Side-chain recognition between a nanobody and an ADP-ribosylation factor

The target, ADP-ribosylation factor from Euplotes crassus: MGVFVSIWDKLFGEEDKNFKILILGLDQAGKTTILEKIQGKMDGEPVPTIGYNHQKVRMRNVSLDAWDLSGQERMRKIWKHYFVDTGGIIFVIDCTDFDRIEIAKDELNYLLAEPELMNIPILILANKQDIPEAMGVSQLRKNLGVVEEEHKRRIKIQESSAIQDEGLDAGFEWLVKILTNEEDDE

The starting binder, a nanobody (VHH): QVQLVESGGGLVQAGDSLRLSCAASGLTFSKYVMGWFRQAPGREREFVASIYGDGSTLYGTDSVKGRFAISRDNAKNTMYLQMNSLKPEDTAVYYCAATPDKVGGRNKVYWGQGTQVTVSS

Co-folded model of the target and the binder:
Amino acid sequence: MGVFVSIWDKLFGEEDKNFKILILGLDQAGKTTILEKIQGKMDGEPVPTIGYNHQKVRMRNVSLDAWDLSGQERMRKIWKHYFVDTGGIIFVIDCTDFDRIEIAKDELNYLLAEPELMNIPILILANKQDIPEAMGVSQLRKNLGVVEEEHKRRIKIQESSAIQDEGLDAGFEWLVKILTNEEDDE
Amino acid sequence: QVQLVESGGGLVQAGDSLRLSCAASGLTFSKYVMGWFRQAPGREREFVASIYGDGSTLYGTDSVKGRFAISRDNAKNTMYLQMNSLKPEDTAVYYCAATPDKVGGRNKVYWGQGTQVTVSS
Repeated sequence: MGVFVSIWDKLFGEEDKNFKILILGLDQAGKTTILEKIQGKMDGEPVPTIGYNHQKVRMRNVSLDAWDLSGQERMRKIWKHYFVDTGGIIFVIDCTDFDRIEIAKDELNYLLAEPELMNIPILILANKQDIPEAMGVSQLRKNLGVVEEEHKRRIKIQESSAIQDEGLDAGFEWLVKILTNEEDDE
Repeated sequence: QVQLVESGGGLVQAGDSLRLSCAASGLTFSKYVMGWFRQAPGREREFVASIYGDGSTLYGTDSVKGRFAISRDNAKNTMYLQMNSLKPEDTAVYYCAATPDKVGGRNKVYWGQGTQVTVSS
């Protein structure tokens, strides 16, 4: 994807800044696939680090840090350690996992309760849309209770299929434009 | 020396309304994201609402949506929280918070001292 590679490479042009992006979601939501798709679309050499319940990749001045959320209070305490210097969040939801949508809602609400994240953009990927039974954005928005009409710089919900590389470009374009302080082209 | 001072708390009956204020000094108000948080005894701090420099708003829980309204007056360096149809579960200390409206960077969060809201049944 030439356009997607182009948008991510804009972060490399900001040489005096370091960009830390968290990729959050329950297990099996597609976080690893998304991390791999981003890496494959950037012009750089990845430096991976694998730890307990998370996977980190650094590529020049960009850091991607994927955490497997469990909803356990202990894991939430660990996350707070990593909120420092976070520039953006990609929150991945498996839209076929109806049984755990409420858990995903609780984790999102926890992020919203963190004052250090009040000004941090959150890209919500409504993932696995290649599966016909997947919950669509309208129903997901109702279940999450997030009012996206305040969307400009803070929250965007984007339908995606990470496996088929669909919808990711639009979501990433929104996020990168905010991170680079580009003008909003409505 | 940023200072945030909350006011407007008190004891009210269920169903009543209150308006909280947060007066800010020592900052360029229009360049800050302002937020309300609350904490009831024995419970974790809960996000209530935030309002950005461009006027956009975000609300935390389903229980506050439709009942609470956040606003700001940049000319007066003041943020407000209008709380309607109050319930006993809204009883908490309400805190004002401020952080620079700056995307992609580390932000220091400034806090007020809190104002008590008590809703009797």

Residues are numbered sequentially along each chain, without an antibody numbering scheme. All structures and binding effects described here are computed, and only experiment could confirm them.

The site centers on a target loop that carries Pro115, Met118 and Asn119, just beyond the helical Leu112 and Ala113. Asp85 lies on one flank, and Arg153 and the strand residues Arg154 and Ile155 lie on the other. The starting nanobody covers Pro115 with framework side chains, including Phe37 and Trp111, and hydrogen-bonds to Asn119 through CDR3. Its CDR2 rests against the strand, and its Asp101 forms a salt bridge with Arg153.

Design 1. Versus the running best, here the starting nanobody, S56Y is predicted to bind worse. Ser56 in CDR2 only grazes the target's Glu150, and with tyrosine in its place the complex cannot be modelled with confidence. The ring may be too bulky for this edge of the site, but there are no reliable new contacts to test that idea.

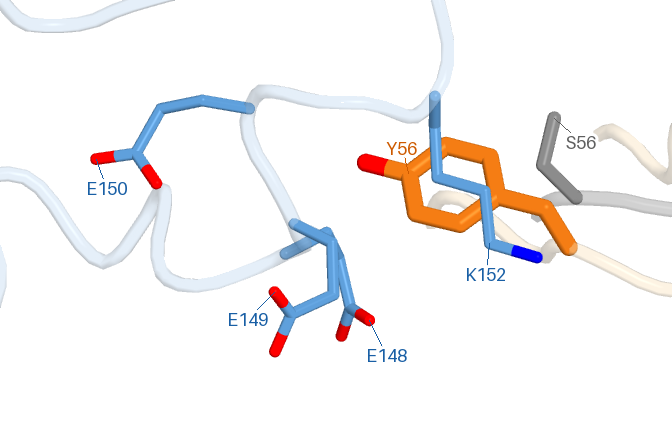
S56Y near target Glu148, Glu149, Glu150 and Lys152, with the old side chain in gray, the new one in orange and target residues in blue. In every panel, a dashed line is a polar contact in that particular model; the discussion ignores those that don't recur across predictions.

Design 2. V33Y makes predicted binding weaker. Val33 in CDR1 lies against the target's Asn119, whereas the tyrosine variant has no dependable pose. A large aromatic side chain so close to the central target loop plausibly crowds it.

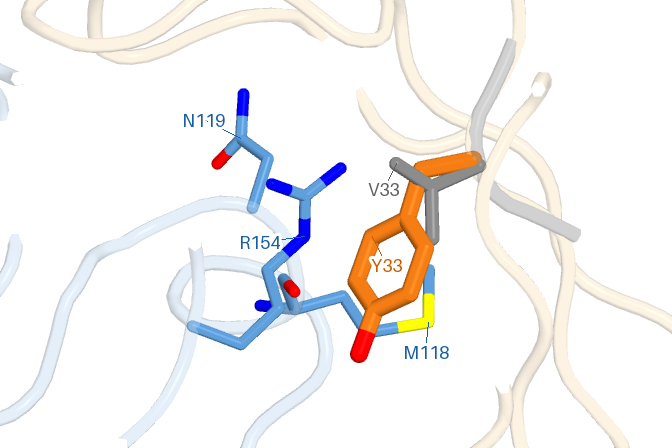
V33Y laid onto the earlier design's pose, with target Met118, Asn119 and Arg154.

Design 3. Due to G35N, the modelled interaction is severely undermined. Gly35 in CDR1 makes only glancing contact with the target's Met118, and the variant's placement is uncertain. Glycine's lack of a side chain may leave room for the methionine, while asparagine would fill that room with a polar amide.

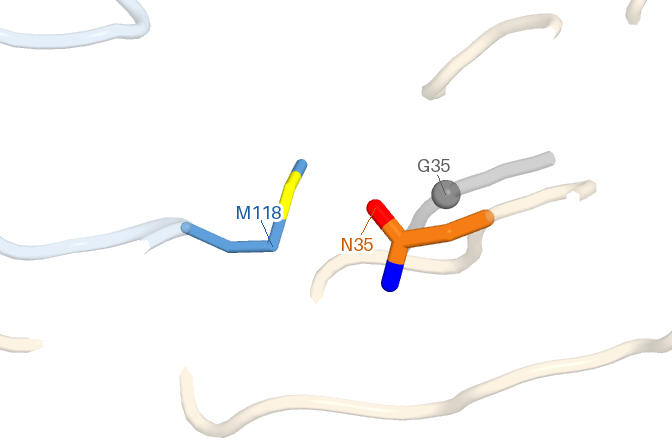
G35N beside target Met118.

Design 4. Binding to the target under T57L, A97N and V109I is predicted to be greatly impaired. Beforehand, Thr57 in CDR2 brushes target Glu150, while in CDR3 Ala97 brushes Met118 and Val109 rests on Pro115 and Glu116. Afterward, no reliable pose emerges. Asn97 would bring another amide toward the methionine, but the loss cannot be assigned to any one of the three edits.

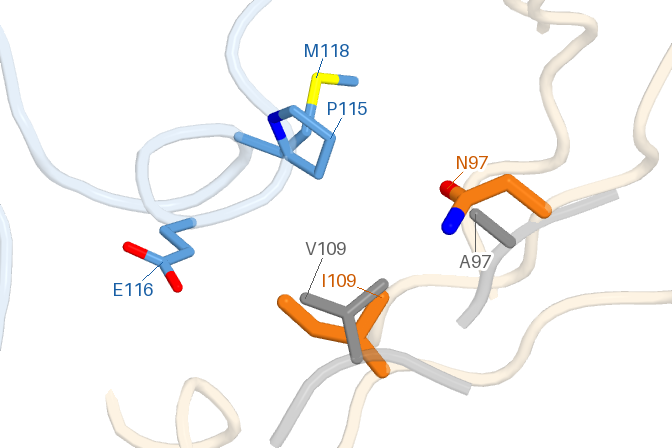
V109I and A97N with target Pro115, Glu116 and Met118.

Design 5. The complex between the target and the G104T variant is predicted to hold together more tightly than that of the running best. Gly104 in CDR3 skims target Gly87, and threonine has no lasting target contact. Elsewhere, binder Lys102 gains packing on Asn181, while Phe37, Arg45 and Val103 lose contacts with target Ala113, Pro115 and Leu179, respectively. These changes do not explain the gain, though a branched residue may steady a loop that glycine leaves flexible. G104T is carried forward.

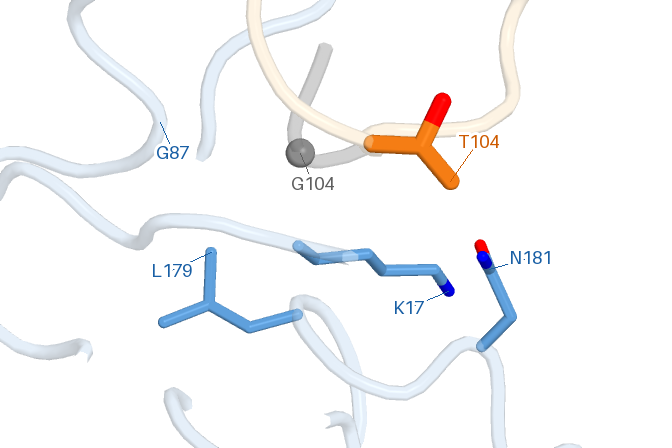
G104T with target Lys17, Gly87, Leu179 and Asn181.

Design 6. Versus the running best, L58K is expected to bind far worse. Leu58 in CDR2 now packs against target His151, but lysine makes only faint contact with Leu112, Ala113 and Glu149. The pose shifts, and binder Asp101 loses its salt bridge and backbone hydrogen bond to Arg153, while Lys102 moves from target Asn181 to Asp185. Position 58 appears to need nonpolar packing, which a flexible, charged side chain supplies poorly even with a glutamate nearby.

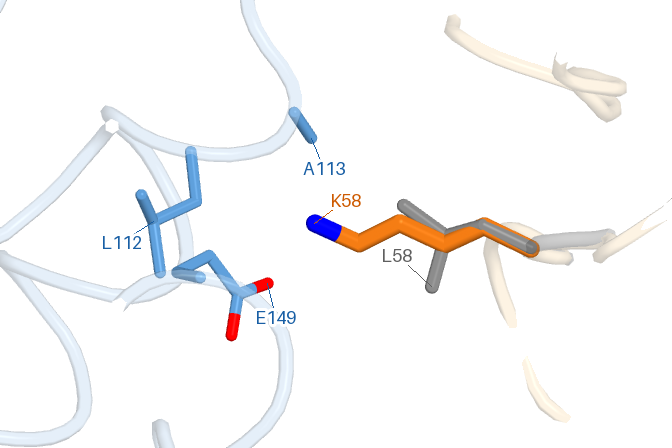
L58K with target Leu112, Ala113 and Glu149, the old binder laid onto the new pose.

Design 7. G35E makes computed binding much weaker. The light touch of Gly35 on target Met118 again gives way to an unresolved pose. Both the amide and the carboxylate tried here suggest little tolerance for a polar side chain beside the methionine, although they do not separate the cost of size from that of polarity.

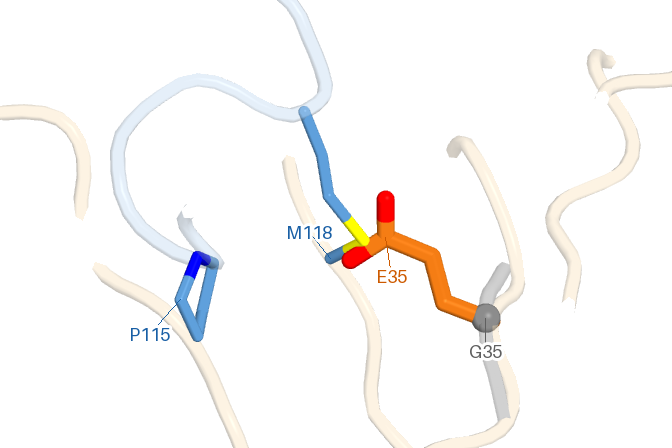
G35E laid onto the earlier design's pose, with target Pro115 and Met118.

Design 8. With K102Q, the predicted interaction is essentially undisturbed. Glutamine packs on target Asn181 just as this CDR3 lysine does, so the positive charge seems dispensable. Binder Asn107 gains contact with Glu116, and binder Asp101 loses its backbone hydrogen bond to Arg153. The running best keeps lysine.

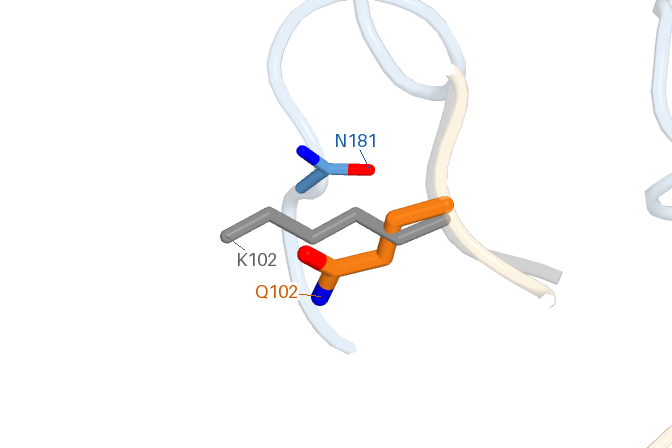
K102Q beside target Asn181.

Design 9. Binding to the target under T57N is predicted to be roughly preserved. In the running best, the backbone of Thr57 hydrogen-bonds to target His151, whereas asparagine has no persistent partner. That peripheral bond apparently contributes little, and the edit is not retained.

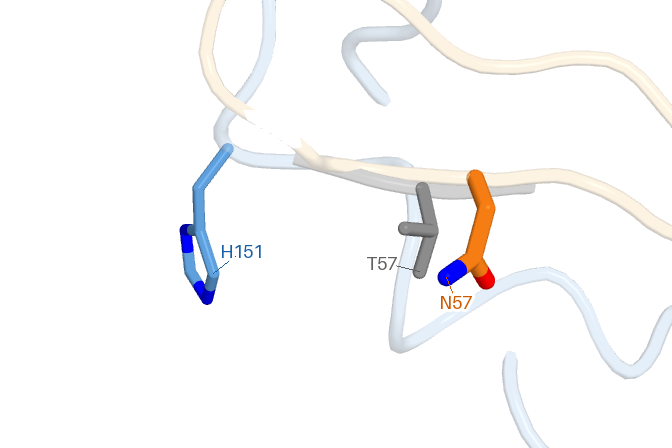
T57N beside target His151.

Design 10. The V33A variant is predicted to bind the target more tightly than the running best. Val33 presses on target Met118 at this stage, and alanine only just reaches it. Together with the result for tyrosine, this suggests that position 33 is short of space and that a smaller side chain lets the target loop settle. V33A joins G104T in the running best.

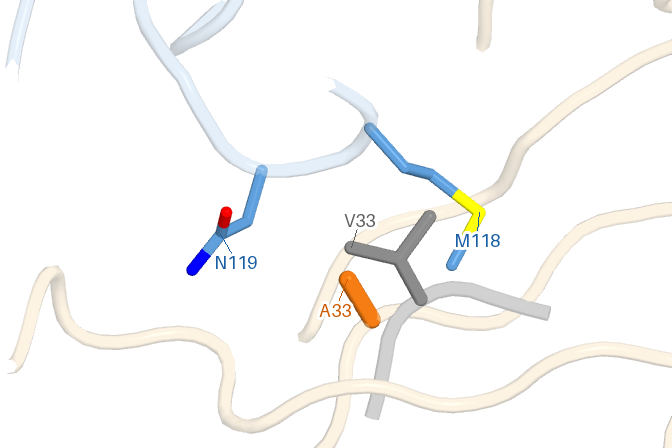
V33A with target Met118 and Asn119.

Design 11. Versus the running best, the combination of T57Y, L58I and G105H is computed to bind worse. Tyr57 gives up the hydrogen bond that threonine here makes to target Glu149, while Ile58 keeps leucine's packing on Arg154 and Ile155. In CDR3, Gly105 lightly touches target Asn18, Val84 and Asp85, but histidine finds no steady partner. Binder Val109 gains contact with Glu116, yet Asn107 loses its hydrogen bond to the Thr86 backbone and its packing on Ile120. This loosening of CDR3 may matter, though the responsible edit is unknown.

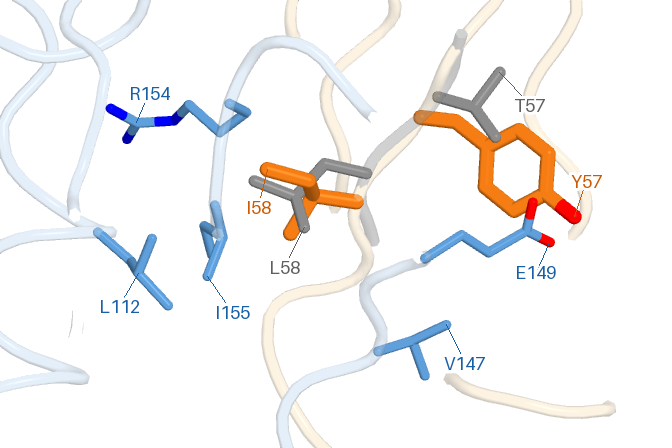
L58I and T57Y with target Leu112, Val147, Glu149, Arg154 and Ile155.

Design 12. S50Y, G105P and R106P together make predicted binding stronger. Ser50 in CDR2 scarcely reaches target Met118, whereas tyrosine packs on it and hydrogen-bonds to the Leu112 backbone, using both ring and hydroxyl. Pro105 turns glycine's slight contact with target Asp85 into packing, while Pro106 gives up arginine's packing on Val84 and only grazes Val84 and Asp85. The prolines may stiffen CDR3 in a suitable shape. The gain comes despite the loss of binder Phe37's contact with Met118 and of the salt bridge from Asp101 to Arg153. No edit can be credited alone, and all three are carried forward.

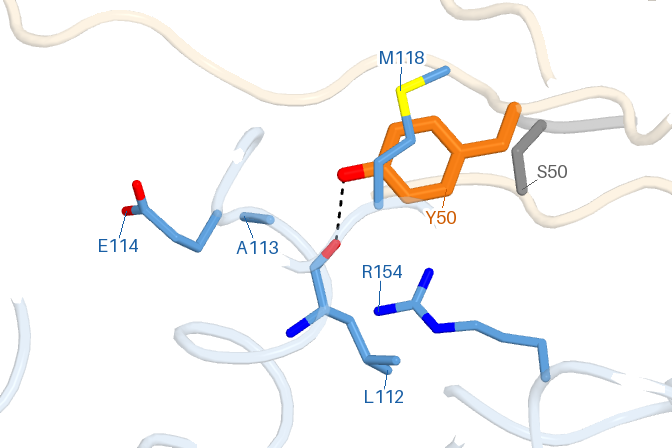
S50Y with target Leu112, Ala113, Glu114, Met118 and Arg154.

Design 13. Due to N107R, the computed interaction is badly undermined. Asn107 in CDR3 now hydrogen-bonds to the target backbone at Phe83, Val84, Thr86 and Glu116, including a main-chain-to-main-chain bond with Val84, and it packs on Val84, Glu116 and Ile120. Arginine retains only the Thr86 bond and the Ile120 contact. A short amide can both donate and accept hydrogen bonds at close range, and the long arginine probably cannot match that geometry.

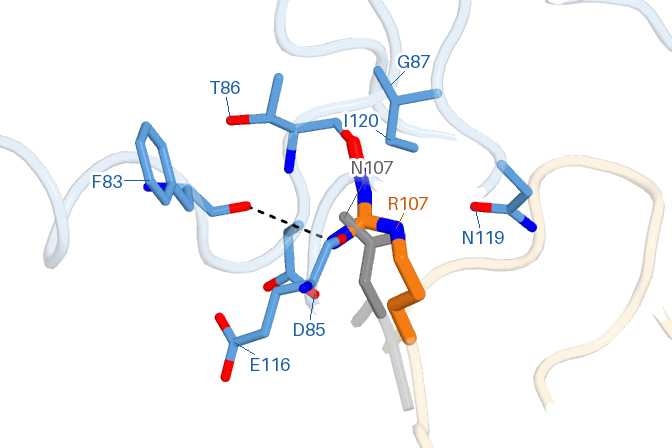
N107R with target Phe83, Asp85, Thr86, Gly87, Glu116, Asn119 and Ile120.

Design 14. Binding to the target under P106L is expected to be impaired. Pro106 has only slight contact with target Val84 and Asp85, and leucine has none that lasts. The larger changes are next door, where binder Pro105 leaves Asp85 and Asn107 loses its bond to the Phe83 backbone and its main-chain bond with Val84. Proline therefore seems to act by holding its neighbors in position.

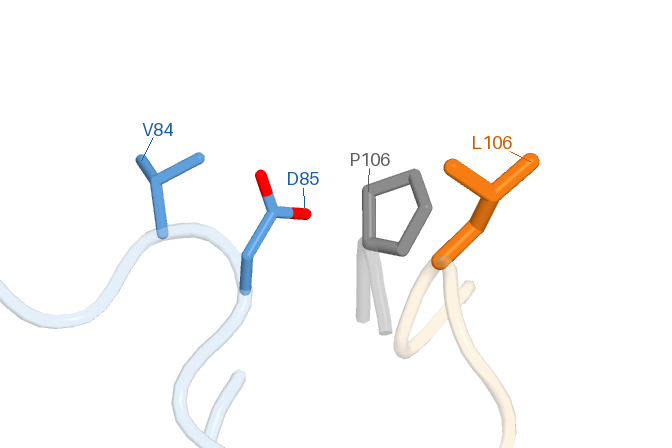
P106L with target Val84 and Asp85.

Design 15. The variant carrying A97M, D101Y and K102Y is predicted to bind much less tightly than the running best. Met97 packs on target Pro115 and Met118, and Tyr101 on Asn119, where the old residues made at most light contact. Tyr102, however, loses lysine's backbone hydrogen bond to Asn119 and most of its contact with Asn181. Binder Thr99 gains a backbone bond to Asn119 and Val109 meets Glu116, but Tyr50 loses its bond to Leu112 and Val103 leaves Ile120. The combined bulk may displace better interactions than it creates.

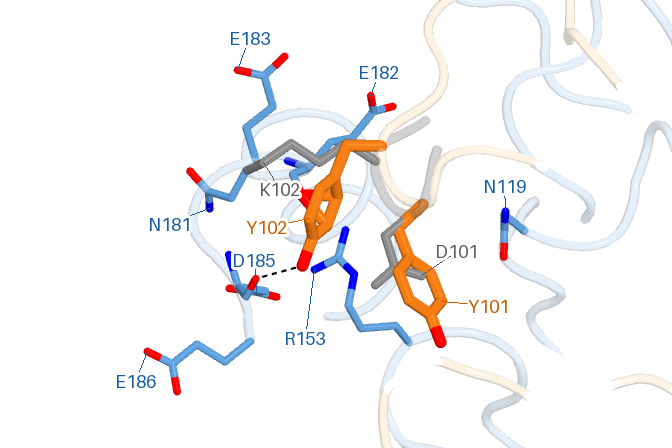
K102Y and D101Y with target Asn119, Arg153, Asn181, Glu182, Glu183, Asp185 and Glu186.

Design 16. Versus the running best, A97F is predicted to bind far worse. Alanine lightly touches target Met118, while phenylalanine packs on Pro115. Binder Tyr50 and Tyr52 lose their hydrogen bonds to the backbones of Leu112 and Met118; Tyr50 bonds to Asn119 instead, and Tyr52 gains contact with Lys152. Binder Phe47 moves from Ala113 to Met118. The new ring appears to wedge the central loop out of register, consistent with the poor results of both combinations that enlarge Ala97.

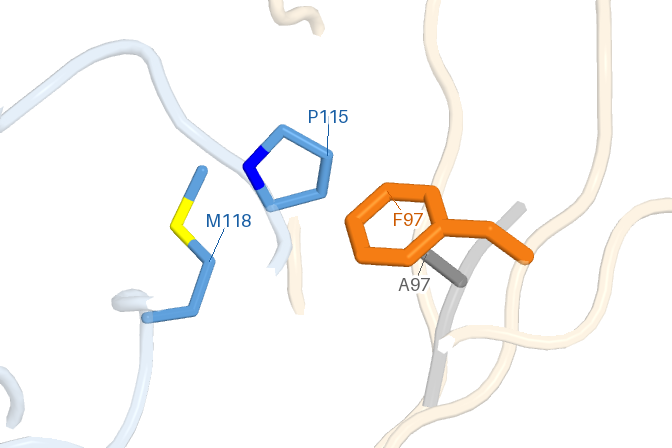
A97F with target Pro115 and Met118.

The best design overall is design 12, which carries V33A, S50Y, G104T, G105P and R106P. Its interface is modelled with confidence, and it is predicted to bind far better than the starting nanobody.

Its sequence is: QVQLVESGGGLVQAGDSLRLSCAASGLTFSKYAMGWFRQAPGREREFVAYIYGDGSTLYGTDSVKGRFAISRDNAKNTMYLQMNSLKPEDTAVYYCAATPDKVTPPNKVYWGQGTQVTVSS

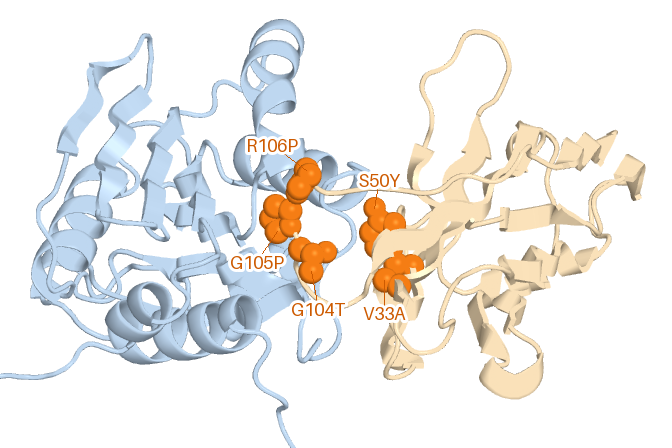
The whole final complex, with the target in pale blue, the binder in pale orange and side chains that differ from the start as orange spheres.

For this target, the predictions favor a close fit around the central loop and hydrogen bonds to exposed backbone. Nonpolar binder side chains cover the target's Pro115 (Phe37, Val109 and Trp111), Ala113 (Phe47) and Ile155 (Leu58). Binder Tyr50 and Tyr52 direct hydrogen bonds to the backbones of Leu112 and Met118, with Tyr52 also engaging Arg154. Room for target Met118 seems best provided by small residues at binder positions 33, 35 and 97.

In CDR3, the predictions favor threonine over glycine at 104, prolines at 105 and 106, and above all a short amide at 107 to meet the target backbone at Phe83, Val84, Thr86 and Glu116. The main chain at binder positions 100 and 102 holds target Asn119. Position 102 accepts lysine or glutamine, and position 57 threonine or asparagine. Binder Lys65 pairs with target Glu148, but the salt bridge to Arg153 appears expendable. The changes to avoid are aromatic bulk at 33, 56 or 97, a polar side chain at 35, lysine at 58, leucine at 106 and arginine at 107.